The binding site on bacterial ribosomal protein uS8 poses a mixed chemical problem. An antibody must cover a loop rich in polar groups, strands bearing both charges, and hydrophobic side chains from a neighbouring helix. Every structure and binding effect here comes from computation, not measurement.

Target sequence: MMVKDPISNFIVKLLNAGKAGKPTVLMSYSKHVAAIAEVLQKEGFLASVERKGKKPAKHLEVVIAFNEQKQSKINGVDRISKPSRRVYEQSKHLHPVMNGLGRLILSTPRGIMTDRTARKERVGGELLFKIW

Starting Fv: VH: EVQLVESGGGLVQPGGSLRLSCATSGFTFSDYAMSWVRQPPGKALEWLGFITDEERDDTTEYSASVKGRFSISRDNSQSILYLQMNTLRAEDSATYYCARIDQFNSEMAYWGQGTSVTVSS VL: DIVMTQSPSSLAVSAGEKVTMSCKSSQSLQLPYNNINIVAWYQQKPGQSPKLLIYWASNRASGVPDRFTGSGSGTDFTLTINGVQAEDLAVYYCKQNVRGNTFGGGTKLELK

Modelled complex:
């Protein structure tokens, strides 16, 4: 049985591309992955996020952020909630990632957001992945 | 040369307050998250909390043992880290260390020499 | 909270011997996706501040001699010193960073 996980595919591509020094990653477009990418851009992990292409082959083009030493700002990823086992949590039980150097990305009723935003807005949700 | 120097320790009565300082030099302080760790005499190390770098908005988190009583802050222009300790108890007696959090692995490779705090009536 | 349990609490060995010490966590410290174990080892010599030896279970920090080796995964971790030297007299602490930070109780290494 094949279990599809577009989020895992996305974050693995980001990590691997960053390690290879390749700044641009192309993904099949989806609103969910696009919403995640926009949050990652706001948090400084991605330099840009653009929708490109024409139907039926729409794509999402993301550019990974690099520091001045040409090292990727994405040092690691960890998938939490999977299609086979979903993980949810209340905002008050969220813990900082890597002493605050990273972020936990959530899907909430108010949209895709970070652990920091979820704690400020006191909203819980599905724990998608950690990134740092 | 990276240097971290704690100061401000001393004798204080239970229920009292004390502010510790950690003067830093040899690196761009505002680029680094920082941590406080304490060690009661003859006992294990205990992590107290962190404060993030300036790009991450100087946000703080605390261990359960000190949350609500201790406050971490920083002055990025003077390169000084602070620990404000309120409502002190005898069990807060310890050597207090500041440490720089590594940007890659989030561990603490650089530590100060520590400053001693004794809470006693 | 994640509890870190170290054993033995102390041990004594002769210089040149191989020593191992254990650190066990109450929860897995292994990140499921990338298999990184978020555990570190710190050395504290008498009268000194702690020094980072090992991060992510097995990576030596800068300047740490290769006689220090970290291993293990999940909940069971080991620090090995292969050929103990006089300057290795210290207390060794493990620490998790999966959920906050928690140090173990320490293992005191003494030389005969």
């Amino acid at each position: 049985m094949m279990v599809k996980d577009p989020i895992s595919n996305f974050i693995v591509k980001l990590l691997n591309a960053g390690k290879a020094g390749k700044p641009t990653v192309l993904m099949s477009y989806s609103k969910h992955v696009a919403a995640i990418a926009e949050v990652l851009q706001k948090e400084g992990f991605l330099a840009s996020v653009e929708r490109k292409g024409k139907k039926p082959a729409k794509h999402l083009e993301v550019v990974i952020a690099f520091n001045e030493q040409k090292q990727s700002k994405i040092n690691g990823v960890d998938r939490i909630s999977k299609p086979s086992r979903r993980v949810y949590e209340q905002s008050k039980h969220l813990h900082p990632v890597m002493n605050g150097l990273g972020r936990l990305i959530l899907s909430t009723p108010r949209g895709i957001m970070t652990d920091r935003t979820a704690r400020k807005e006191r909203v819980g949700g599905e724990l998608l992945f950690k990134i740092w | 040369e990276v240097q971290l120097v704690e100061s401000g320790g001393g004798l204080v009565q239970p229920g009292g307050s004390l502010r510790l300082s950690c003067a830093t030099s040899g690196f761009t302080f505002s680029d680094y998250a920082m941590s406080w760790v304490r060690q009661p005499p003859g006992k294990a190390l205990e992590w107290l909390g962190f404060i993030t770098d300036e790009e991450r908005d100087d946000t703080t988190e605390y261990s359960a043992s000190v949350k609500g009583r201790f406050s971490i802050s920083r002055d990025n222009s003077q390169s000084i880290l602070y620990l404000q300790m309120n409502t002190l108890r005898a069990e807060d007696s310890a050597t207090y260390y500041c440490a720089r959090i590594d940007q890659f692995n989030s561990e603490m490779a650089y530590w100060g020499q520590g400053t001693s705090v004794t809470v006693s009536s | 909270d994640i509890v870190m349990t170290q054993s033995p609490s102390s041990l004594a060995v002769s210089a040149g011997e191989k020593v191992t010490m254990s650190c066990k966590s109450s929860q897995s410290l292994q990140l499921p996706y990338n298999n990184i174990n978020i555990v570190a080892w710190y050395q504290q010599k008498p009268g000194q501040s702690p020094k980072l030896l090992i991060y992510w279970a097995s990576n030596r920090a800068s300047g740490v001699p290769d006689r220090f080796t970290g291993s293990g995964s999940g909940t069971d971790f080991t620090l090995t010193i292969n050929g103990v030297q006089a300057e290795d007299l210290a207390v060794y602490y493990c620490k998790q960073n999966v959920r906050g930070n928690t140090f173990g109780g320490g293992t005191k290494l003494e030389l005969k």

Numbering is sequential along each chain. Antibody residues are marked VH or VL, and unmarked residues belong to the target. At the start, VL CDR-L1 lies along V77 to R79, while VH CDR-H2 and both CDR3 loops surround the loop from H95 to L101. Each design is compared with the parent sequence, the best one so far.

## Design 1: VL L31Y and N97L

Predicted affinity rises with VL L31Y and N97L. In CDR-L1, the tyrosine keeps the leucine's contacts with D78 and W132 and adds M98 and K130, plausibly because a ring covers more surface. In CDR-L3, the new leucine gives up a hydrogen bond to N99 and only grazes the loop. Both replacements enter the parent sequence.

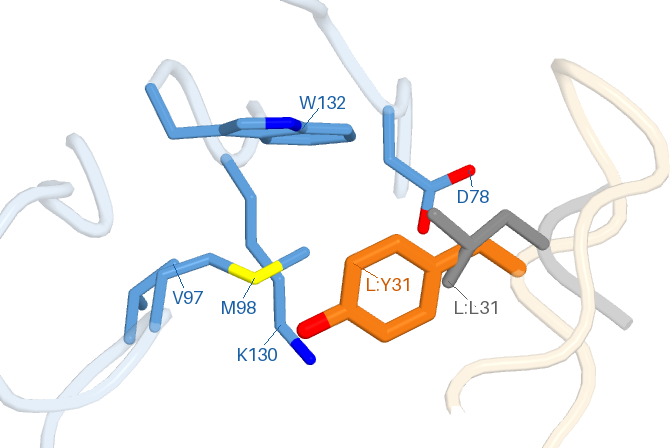
VL L31Y (old side chain gray, new orange) with target D78, M98, K130 and W132 (blue). Here and below, any dashes link polar atoms that lie close in one sampled model; the text counts only contacts that most of the models share.

## Design 2: VH I101W and VL R99Q

Combining VH I101W with VL R99Q makes predicted affinity fall sharply, and no reliable complex emerges. In the parent, the CDR-H3 isoleucine rests against N99 and the CDR-L3 arginine hydrogen-bonds to H95. Tryptophan may be too bulky, or glutamine too short.

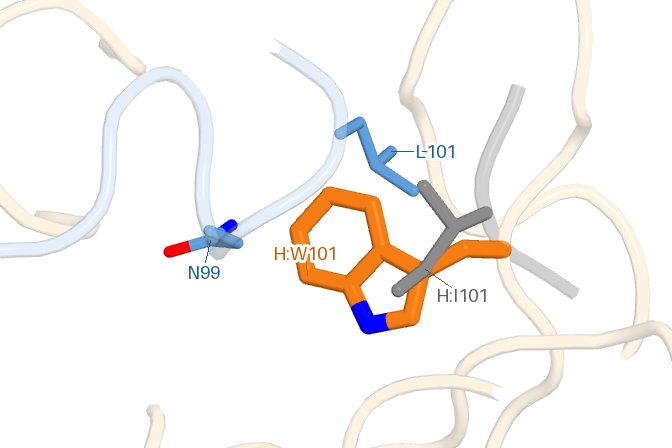
VH I101W near target N99 and L101.

## Design 3: VH Q103V and VL Y31K

With VH Q103V and VL Y31K, predicted affinity falls. The lysine forms a salt bridge with D78, but loses the ring's contact with M98 and puts a positive charge beside K130, which may cancel the benefit. The CDR-H3 valine lacks the glutamine's backbone hydrogen bond to N75, and the salt bridge from VH E55 to K73 also disappears.

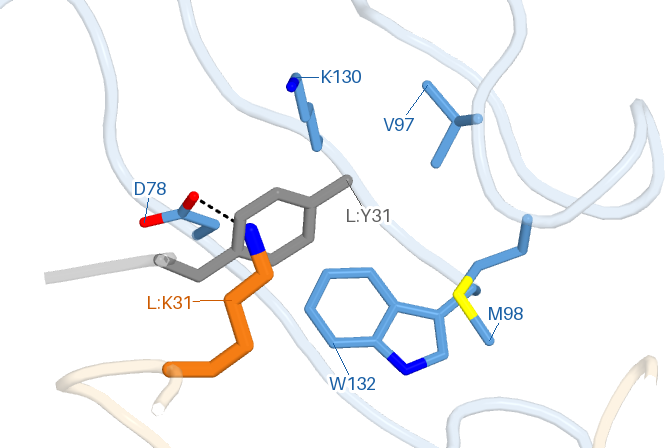
VL Y31K among target D78, M98, K130 and W132.

## Design 4: VL I36T and N101T

VL I36T and N101T bring a steep fall in predicted affinity, leaving the binding mode uncertain. The parent's CDR-L1 isoleucine only brushes W132, whereas its CDR-L3 asparagine hydrogen-bonds to N99. The shorter threonine may miss that bond, though either replacement could be responsible.

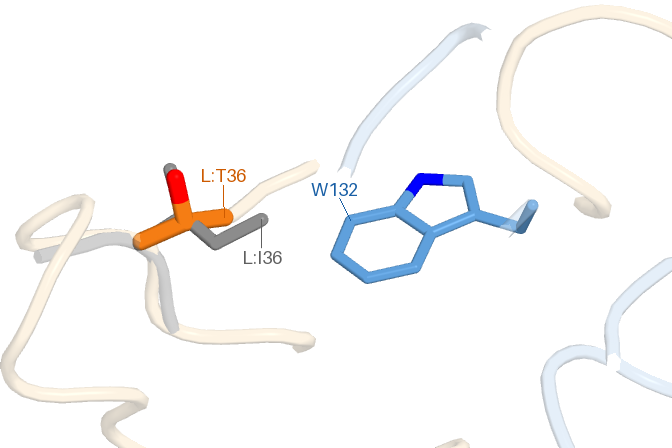
VL I36T near target W132, with the variant overlaid on the parent's pose.

## Design 5: VL L97N

The reversal VL L97N leaves predicted affinity about level. Asparagine regains its hydrogen bond to N99, as does the VH S106 side chain, perhaps only repaying the cost of burying polar groups. This points to VL L31Y as the source of the gain in design 1. The parent keeps leucine.

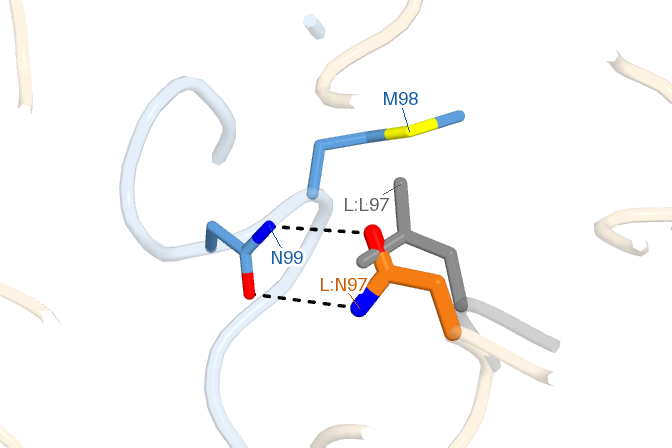
VL L97N beside target M98 and N99.

## Design 6: VH T52R and VL N34V

Predicted affinity falls a long way with VH T52R and VL N34V, and the complex cannot be modelled with confidence. The CDR-H2 threonine sits against G100, where arginine may not fit. Valine cannot make the CDR-L1 asparagine's side-chain hydrogen bond to the V77 backbone. The two effects cannot be separated here.

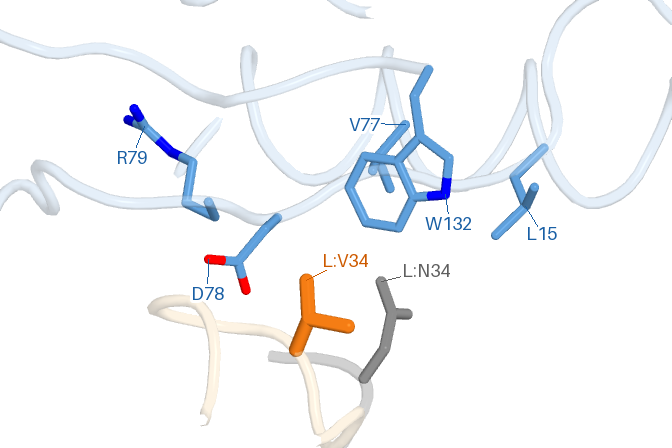
VL N34V near target L15, V77 and D78, with the variant overlaid on the parent's pose.

## Design 7: VH R56Y and VL Y33F

For VH R56Y with VL Y33F, predicted affinity hardly moves, although the antibody shifts. In CDR-H2, arginine's hydrogen bonds to L101 and R116 give way to tyrosine contacts with G100, R103 and R116 and a hydrogen bond to D115. In CDR-L1, phenylalanine keeps V12 and V77 but loses D78 and R79. Gains and losses may balance, and the parent sequence stays.

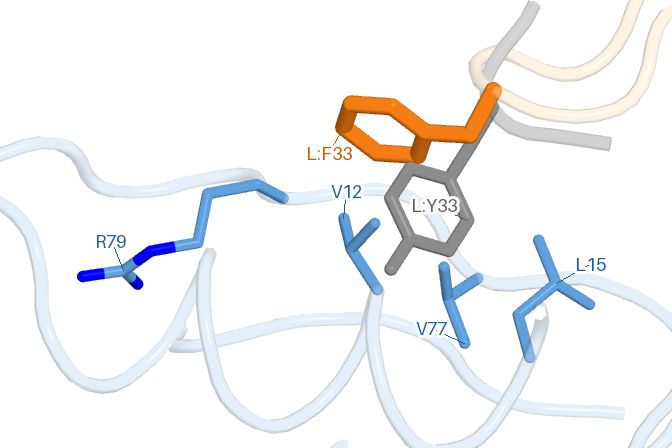
VL Y33F with target V12, L15, V77 and R79, with the parent overlaid on the new pose.

## Design 8: VH R56S and VL N101V

Pairing VH R56S with VL N101V causes a large fall in predicted affinity, with no dependable pose. Serine is probably too short to reach the L101 backbone as arginine does, and valine has no polar group to offer N99. Both failed to be retained in design 4's sense of a full-length amide: VL N101 has now been shortened twice with the same result, though never alone.

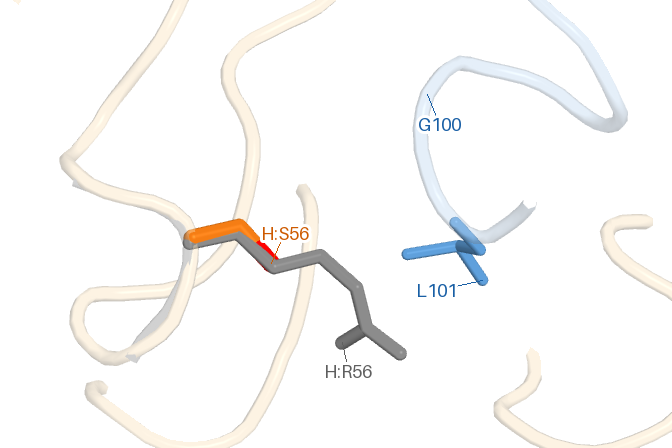
VH R56S near target G100 and L101, with the variant overlaid on the parent's pose.

## Design 9: VH R56L and VL Y33N

Predicted affinity falls steeply under VH R56L and VL Y33N. The antibody shifts, and leucine touches G100 and R116 without arginine's hydrogen bonds. Asparagine merely skims L15, abandoning the tyrosine's contacts with V12 and V77 to R79. A small amide probably covers this partly hydrophobic patch poorly.

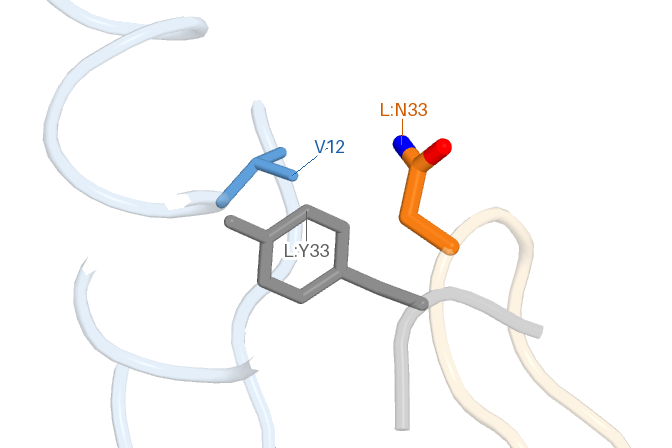
VL Y33N near target V12, with the parent overlaid on the new pose.

## Design 10: VL Y33F

On its own, VL Y33F makes predicted affinity rise. The ring keeps V12, V77, D78 and R79, retains the backbone hydrogen bond to D78, and now reaches S8 and I11. Dropping the hydroxyl likely suits the nonpolar face of this helix, which suggests that VH R56Y masked the benefit in design 7. The phenylalanine joins the parent sequence.

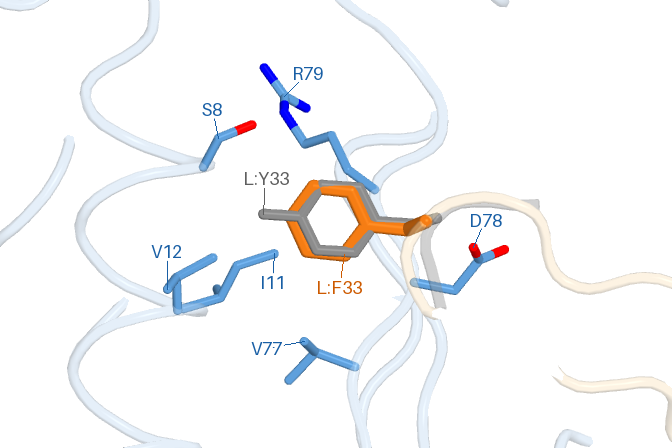
VL Y33F against target S8, I11, V12 and V77 to R79.

## Design 11: VL P32S and N34Y

Predicted affinity rises with VL P32S and N34Y. Proline, which has no backbone NH, hardly meets D78, while serine makes a backbone hydrogen bond to it. Tyrosine trades asparagine's hydrogen bond for contact with the hydrophobic L15 and V77, so that bond appears dispensable. Either replacement may drive the gain, and both are carried forward.

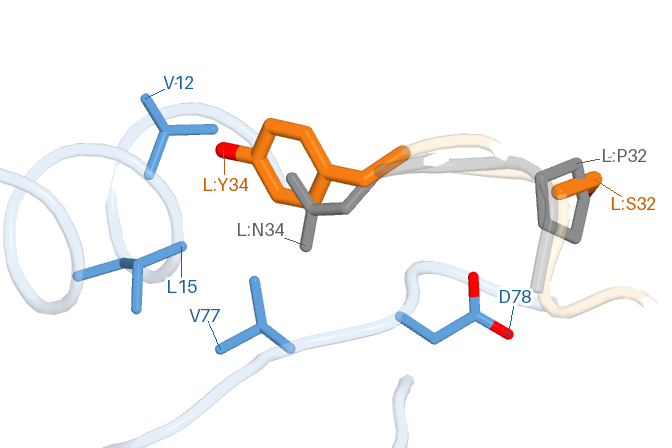
VL P32S and N34Y with target V12, L15, V77 and D78.

## Design 12: VH I101T and VL I36T

VH I101T plus VL I36T produces a deep fall in predicted affinity and no trustworthy complex. Smaller, polar threonines replace isoleucines that lie against N99 and, lightly, W132. Such modest contacts do not explain the loss, so these residues may also support their own loops.

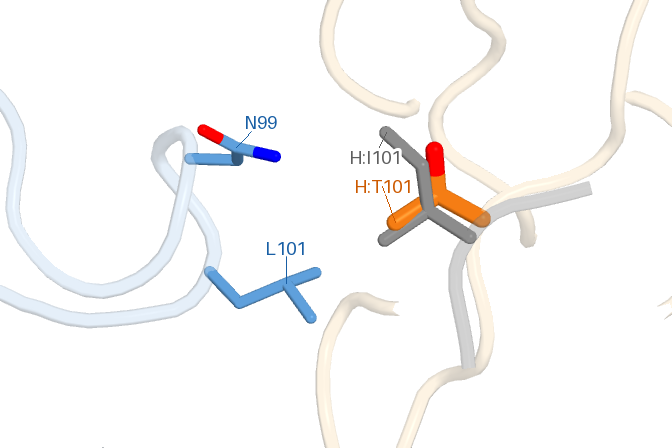
VH I101T near target N99 and L101.

## Design 13: VH F50Y

Predicted affinity is essentially unchanged by VH F50Y. This CDR-H2 ring still lies against N99 and G100 and gains a hydrogen bond to the G100 backbone. It loses P96, however, and VL Y31 loses a hydrogen bond to K130. The trade appears even, and phenylalanine stays.

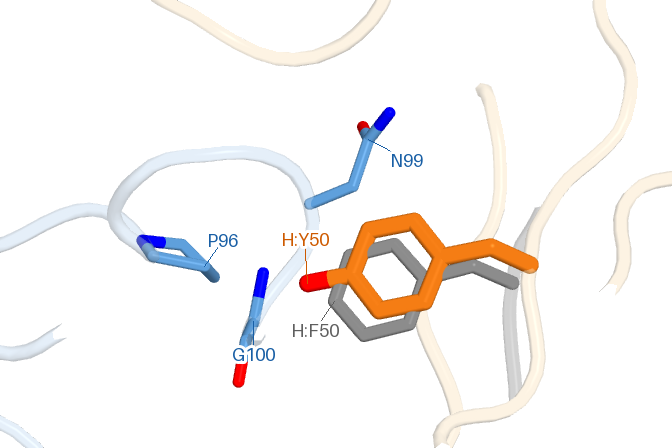
VH F50Y beside target P96, N99 and G100.

## Design 14: VH S106E and VL L97N

With VH S106E and VL L97N, predicted affinity falls heavily and the pose becomes unreliable. The parent's CDR-H3 serine fits against M98 and hydrogen-bonds with both M98 and N99, while its leucine only grazes them. Since VL L97N was neutral on an earlier parent, the likelier cause is forcing a larger, charged glutamate against this loop.

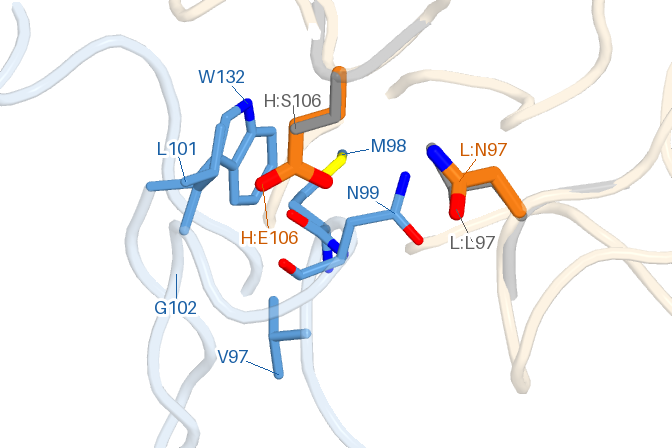
VH S106E and VL L97N near target M98 and N99, with the variant overlaid on the parent's pose.

## What this target wants

Design 11 is the best overall, with a confidently modelled interface and predicted affinity far above the start. It carries VL L31Y, P32S, Y33F, N34Y and N97L, with VH unchanged.

Final Fv: VH: EVQLVESGGGLVQPGGSLRLSCATSGFTFSDYAMSWVRQPPGKALEWLGFITDEERDDTTEYSASVKGRFSISRDNSQSILYLQMNTLRAEDSATYYCARIDQFNSEMAYWGQGTSVTVSS VL: DIVMTQSPSSLAVSAGEKVTMSCKSSQSLQYSFYNINIVAWYQQKPGQSPKLLIYWASNRASGVPDRFTGSGSGTDFTLTINGVQAEDLAVYYCKQLVRGNTFGGGTKLELK

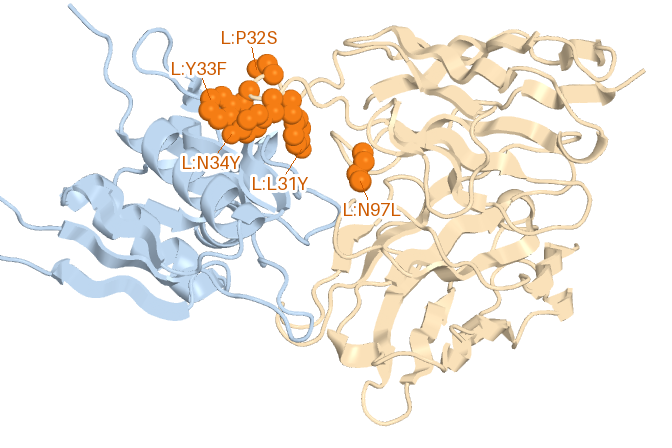
The final complex, with the target pale blue, the antibody pale orange and replaced side chains as orange spheres.

The predictions favor an aromatic CDR-L1: tyrosine at VL 31 against K130 and W132, phenylalanine at VL 33 against V12 and V77, and tyrosine at VL 34 against L15, paired with serine at VL 32. Around M98 to G100, they favor keeping the small VH S106 and T52, the hydrophobic VH I101 and the amide of VL N101. VH R56 hydrogen-bonds to the L101 backbone, while acidic VH E55, D57 and E61 meet K73, R116 and R119. VL 97 accepts leucine or asparagine, and VH 50 phenylalanine or tyrosine.

The predictions argue against lysine beside K130, a small polar residue at VL 33, threonine at VL 36, and added bulk or charge against the central loop. These warnings all come from paired replacements, so each is tentative.